User: The target is a PqqD family protein from Pseudomonadota.

Target sequence: MLELSTVVKRSSQQVACNLNDEVALLHLDSALYFGLQGVGAQIWSGLEEPRSVADICNDIVRDFDVAPAECRTDVIKFLASLQEAGLIEAVV

Starting minibinder: SNLSALGQELEVSFKEEYKKRLGEEPTEEEYNYFMDFLKREDISKKEKEEKVKEIFKLIEEKAKAQ

Here is the predicted structure of the unmutated complex.
């Protein structure tokens, strides 16, 4: 459902803070907690402003030296999980 | 790939994460106060984030003292 051209942004229905090397992410309505670390924490930190899936992938390919096709698949799955949890939104 | 582990950080409730770090759940009074604070519309998002940070810092301090 998320495509490379899709722009995503953080939902207003979450709060986040840095705890050591992790991002503690809490959804306000459900009280669900998400602990992000490593690449996930980096992706979240990069969403301080809205960004396209393609731009997110390009940053990860550069920073972690992974194959672009594998990167797109994994990043899209991760972002879809955040979207399903109400933590990010697509900007049409 | 190492990226696939990103989506496997399972969502858990705040109570479960609190218990994981401190060995016990928050009291119902503590939990209700915290959740009610986060749901208030007159409190800014930044204030809510600061409260979450304070709670997790206190949890970390208590965990270290044990």
């Amino acid at each position: 459902m998320l495509e490379l051209s899709t722009v995503v942004k953080r939902s207003s229905q979450q709060v986040a803070c840095n705890l050591n090397d992790e991002v503690a992410l809490l959804h306000l309505d459900s009280a669900l907690y998400f602990g992000l670390q490593g690449v996930g924490a980096q992706i979240w930190s990069g969403l301080e402003e809205p960004r396209s899936v393609a731009d997110i992938c390009n940053d990860i390919v550069r920073d972690f030296d992974v194959a672009p096709a594998e990167c797109r698949t994994d990043v899209i799955k991760f972002l879809a999980s955040l979207q399903e949890a109400g933590l990010i939104e697509a900007v049409v | 790939s190492n990226l696939s582990a990103l989506g496997q950080e399972l969502e858990v409730s705040f109570k479960e994460e609190y218990k994981k770090r401190l060995g016990e759940e928050p009291t119902e009074e503590e939990y209700n106060y915290f959740m009610d604070f986060l749901k208030r519309e007159d409190i800014s998002k930044k204030e809510k984030e600061e409260k979450v940070k304070e709670i997790f810092k206190l949890i970390e301090e208590k965990a270290k003292a044990q």

All structures and outcomes here are predictions, with no measurements behind them. What does the binder mutation E11I do?

Reply: Loop residue E11 rests against target L32 and F34. The mutation is predicted to be harmless but brings no gain. Isoleucine meets the same two residues, and the starting design stays.

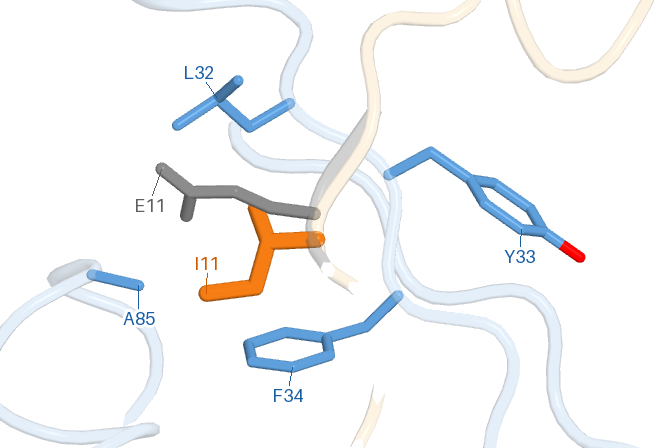
E11I near target L32, Y33, F34 and A85, with the old side chain gray, the new one orange and target residues blue. These views use one predicted model apiece and draw its polar contacts as dashes; the description keeps to bonds found in a majority of the models.

User: What about L10G with L22A?

Reply: Loop residue L10 grazes target Y33, while L22 in helix 2 has no stable contact. The calculation strongly favors the pair, and both are kept. G10 brushes target Y33, F34 and G35, and A22 stays off the interface. Glycine may let the loop settle more easily, though this trial cannot separate the mutations.

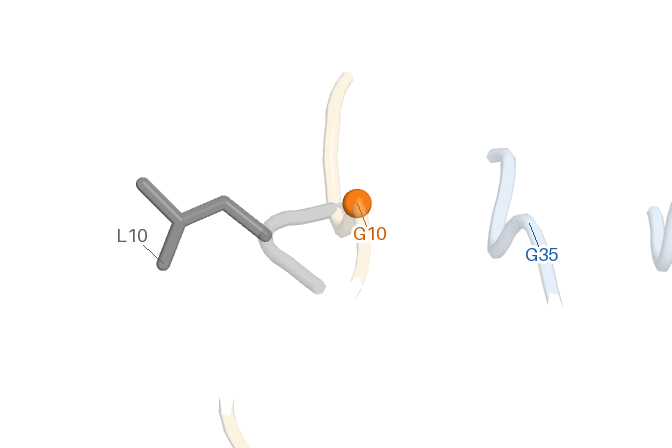
L10G beside target G35.

User: And E17N?

Reply: E17 in helix 2 lies against target Y33. The change is expected to hurt and is dropped. Asparagine still reaches that ring, perhaps covering it less well, and binder V52 loses target C17.

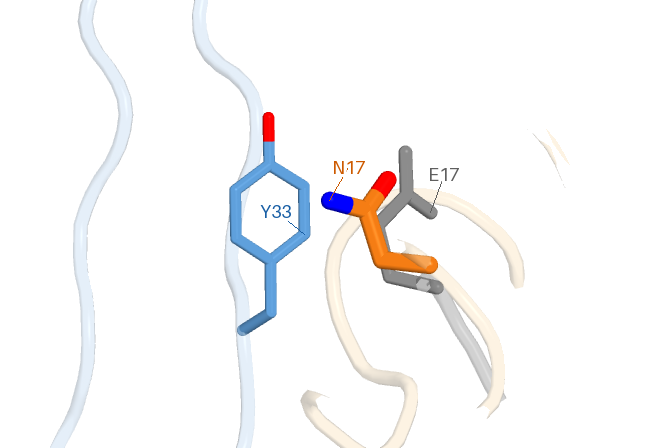
E17N beside target Y33.

User: How do F34V and F56V fare together?

Reply: Binder F34 in helix 3 contacts target L26, and F56 in helix 4 contacts target L19 and Y33. The modelled interface deteriorates sharply, so neither is kept. No reliable pose emerges, but shrinking both rings plausibly removes too much hydrophobic packing.

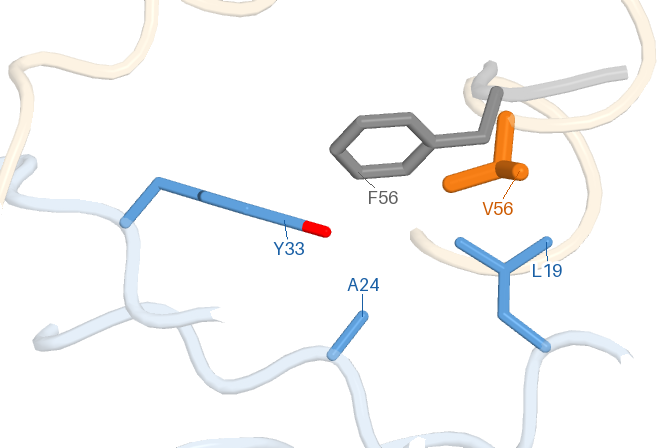
F56V with target L19, A24 and Y33.

User: What does E11A do?

Reply: In the best design so far, E11 leans on target F34. Alanine is computed to be highly favorable and is carried forward. It sits against target L32, and binder F14 gains packing with target A31. Since isoleucine gives no gain in the starting design, small size may matter more than losing the charge.

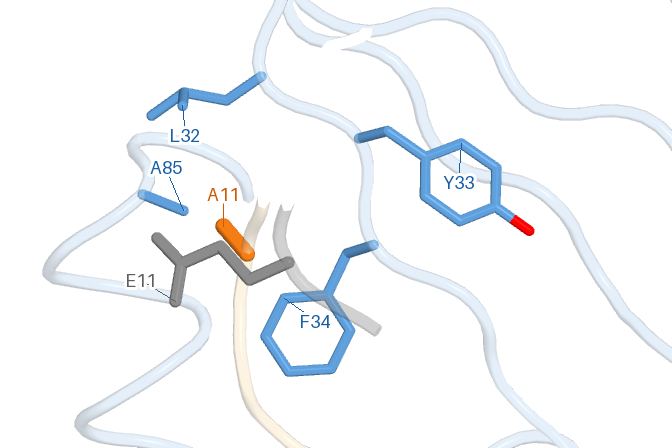
E11A near target L32, Y33, F34 and A85.

User: What about G10L with A11F?

Reply: G10 lightly touches target Y33 and F34, and A11 contacts target L32. The pair is disfavored by the calculation and dropped. F11 shifts to target F34, while binder F14, L38 and E49 lose contacts with target A31, L26 and A16, respectively. A bulkier loop may unseat the helices.

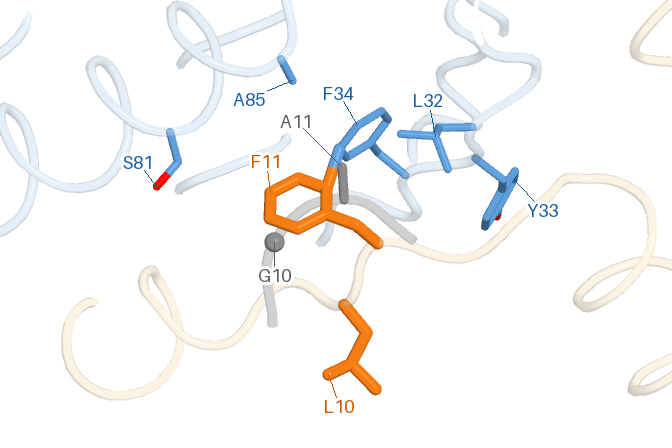
A11F and G10L near target L32, Y33 and F34.

User: And G10L alone?

Reply: This replaces only the glycine skimming target Y33 and F34. It is predicted to be harmful, so G10 stays. Leucine touches them just as lightly, and the same three contacts disappear. That suggests glycine's small size or backbone freedom matters here.

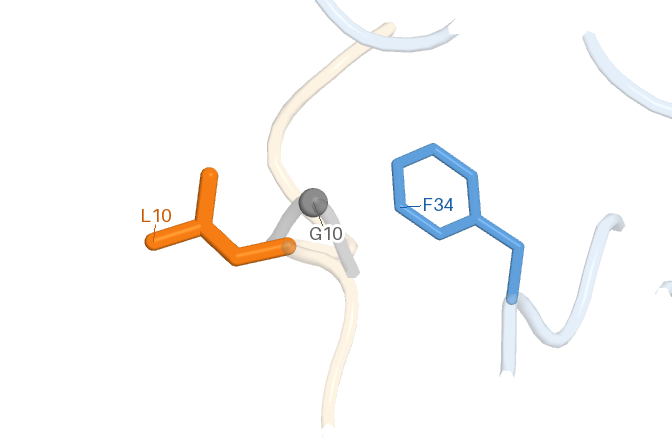
G10L beside target F34.

User: What happens with A5D and Y31H?

Reply: A5 in helix 1 has no lasting contact, and Y31 in helix 3 grazes target A31. The calculation is indifferent, and neither is adopted. D5 brushes target Q37, H31 has no regular partner, and packing gains and losses elsewhere may cancel.

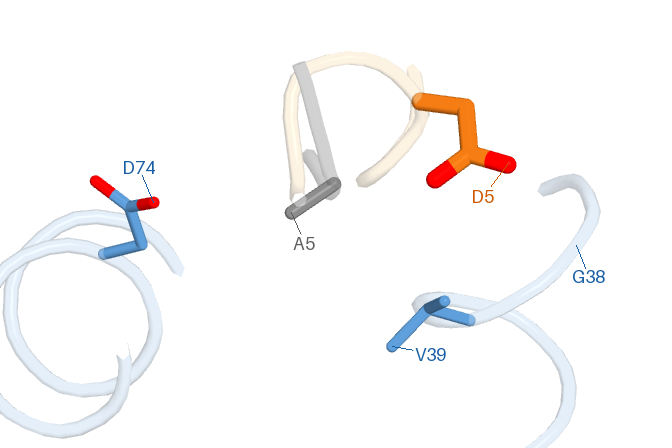
A5D near target G38, V39 and D74.

User: How about L58N?

Reply: L58 in helix 4 lies off the interface. The mutation is computed to be neutral and is left out. Asparagine also misses the target, which probably explains the result despite some shifted contacts elsewhere.

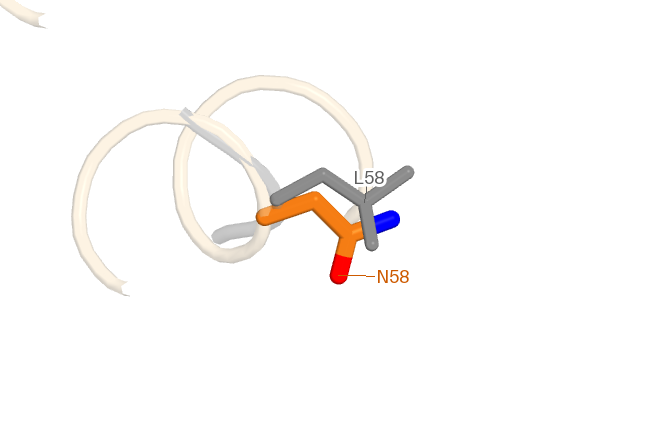
L58N, with no target residue close enough to draw.

User: What do A11W and K53N do?

Reply: A11 touches target L32, and K53 in helix 4 touches target C17. The pair is expected to hurt badly and is discarded. N53 retains its contact, and W11 spreads over target H27, L32, F34, A85 and L87, but binder F14 loses its packing with target A31. The large ring may displace the loop, although K53N could share the blame. More contacts need not mean a better fit.

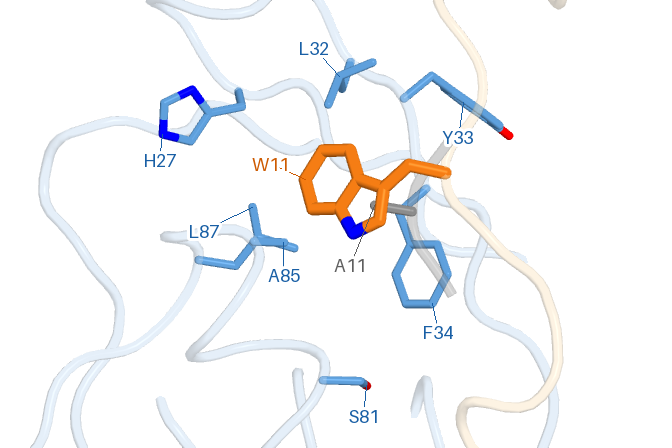
A11W among target H27, L32, F34, A85 and L87.

User: And S1M with E49L?

Reply: S1 skims target E70 and D74. E49 in helix 4 lies on target V15 and A16 and hydrogen-bonds to the latter's backbone. The result is computed to be very unfavorable, so both are dropped. M1 reaches target V39 and F64, and L49 meets target V15 and C17. Leucine's side chain cannot make the hydrogen bond, a plausible cost that this trial does not isolate.

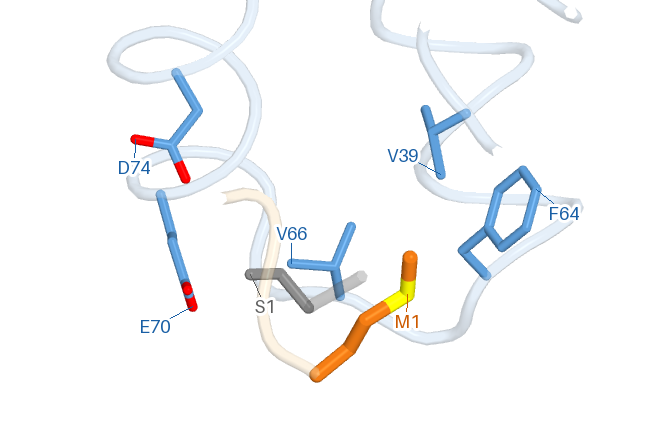
S1M near target V39, F64, E70 and D74.

User: What about L6S with R21K?

Reply: L6 in helix 1 nestles against target V39, D74 and F78. R21 in helix 2 forms a salt bridge with target E22 and a hydrogen bond with target Y33. The modelled interface deteriorates, and neither is kept. Small, polar serine loses the packing, while lysine keeps only the salt bridge. Either loss could be responsible.

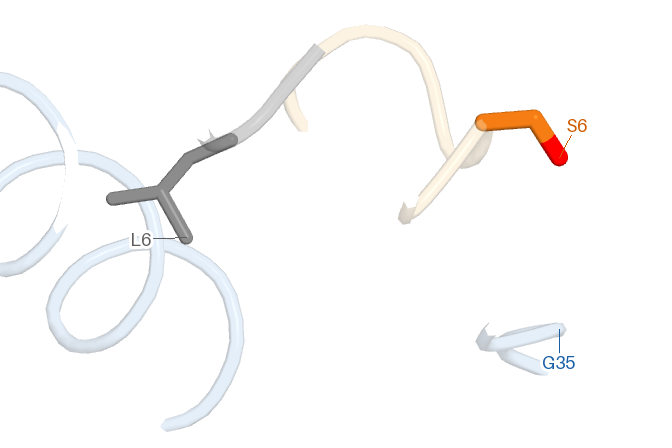
L6S near target G35, with the old binder laid onto the new pose.

User: What does A5R do?

Reply: A5 has no consistent target partner. Arginine is predicted to be harmless, without benefit, so alanine stays. It finds no partner either, suggesting a tolerant position.

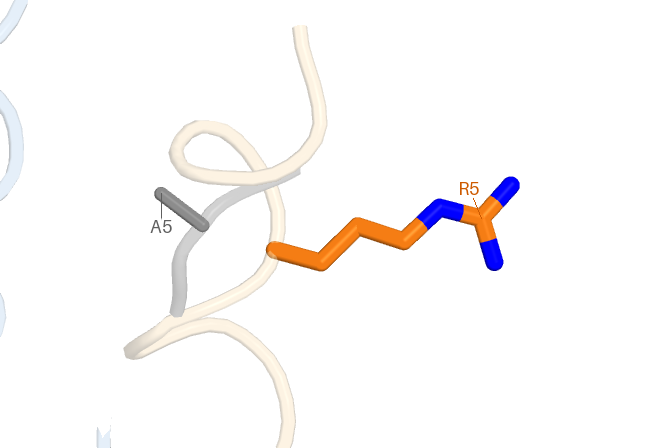
A5R, with the old binder laid onto the new pose and no target residue near enough to draw.

User: How do F34L and F37V fare?

Reply: Both are in helix 3, where F34 contacts target L26 and F37 has no stable target contact. The modelled interface improves, and both join the best design so far. L34 only grazes target L26, and V37 stays off the interface. Binder V52 now meets target L26, binder L38 shifts from there to target A31, and binder K39 hydrogen-bonds to the backbone of target D29. Smaller side chains may let the helices resettle, but neither mutation can be credited alone.

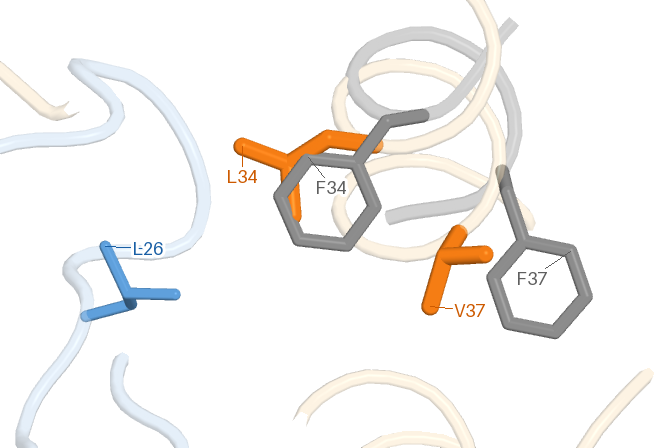
F34L and F37V with target L26.

User: And E17G with F56H?

Reply: E17 rests on target Y33, and F56 on target L19, A24 and Y33. The calculation strongly disfavors the pair, and it is dropped. G17 scarcely reaches the tyrosine. H56 hydrogen-bonds to it but trades target L19 for C17. Glycine may weaken helix 2, and histidine may be too polar for this patch.

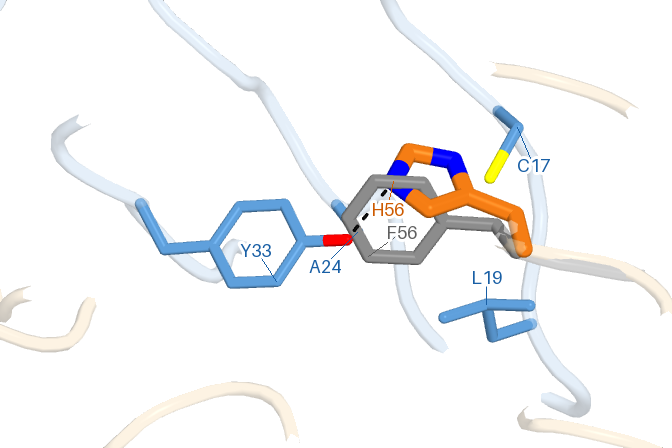
F56H near target C17, L19, A24 and Y33, with the old binder laid onto the new pose.

User: What about F56Y?

Reply: This adds a hydroxyl to the ring facing target L19, A24 and Y33. It is expected to hurt, so F56 remains. Tyrosine loses target A24, and binder K53 loses its hydrogen bond to the backbone of target N18. The site probably accommodates the extra polar group poorly.

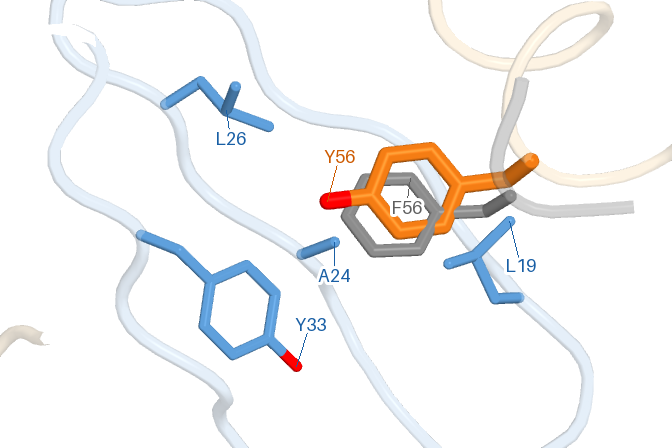
F56Y among target L19, A24, L26 and Y33.

User: And K46E?

Reply: K46 in helix 4 makes no persistent target contact. Reversing its charge is computed to make little difference, and lysine stays. Glutamate also remains off the interface, the likely reason.

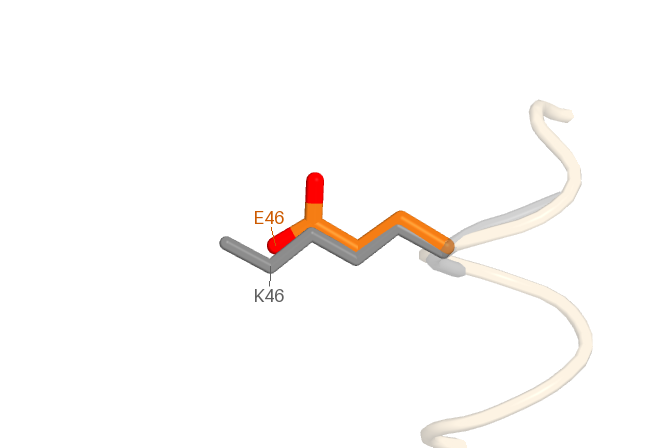
K46E, with no target residue close enough to draw.

User: Which design is best overall, and what does this target want?

Reply: The best design carries L10G, E11A, L22A, F34L and F37V: SNLSALGQEGAVSFKEEYKKRAGEEPTEEEYNYLMDVLKREDISKKEKEEKVKEIFKLIEEKAKAQ

It is predicted to be far better than the start, with a confidently modelled interface.

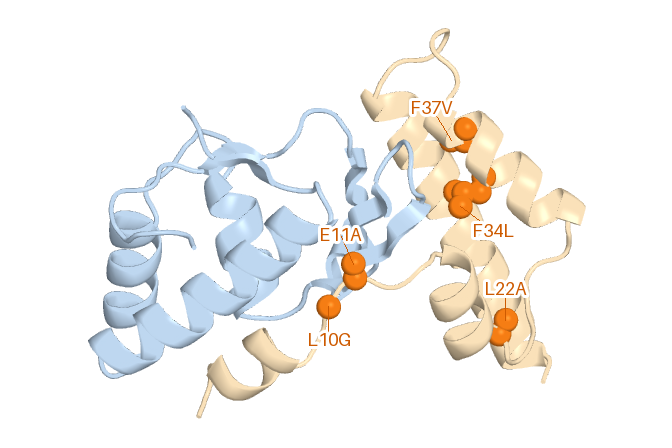
The final complex, with the target pale blue, the binder pale orange and the mutated side chains as orange spheres.

The predictions favor small residues at binder positions 10 and 11, next to the backbone hydrogen bonds that V12 and F14 make with target Y33 and A31. They favor phenylalanine at 56, against target L19, A24 and Y33, and the smaller hydrophobic pair L34 and V37. Binder leucines L3 and L6 cover the largely hydrophobic patch around target V39, I60 and F78.

Long polar side chains complete the modelled interface: binder E17 on target Y33, R21 on target E22 and Y33, and E49 and K53 on the backbone of target A16 and N18. Support for L6, R21, E49 and K53 comes only from paired mutations, and L3 is untested.

The predictions argue against bulk in the loop, asparagine at 17, a more polar ring at 56, and valines at both 34 and 56. Binder positions 5, 46 and 58 tolerate the mutations tried but offer no gain.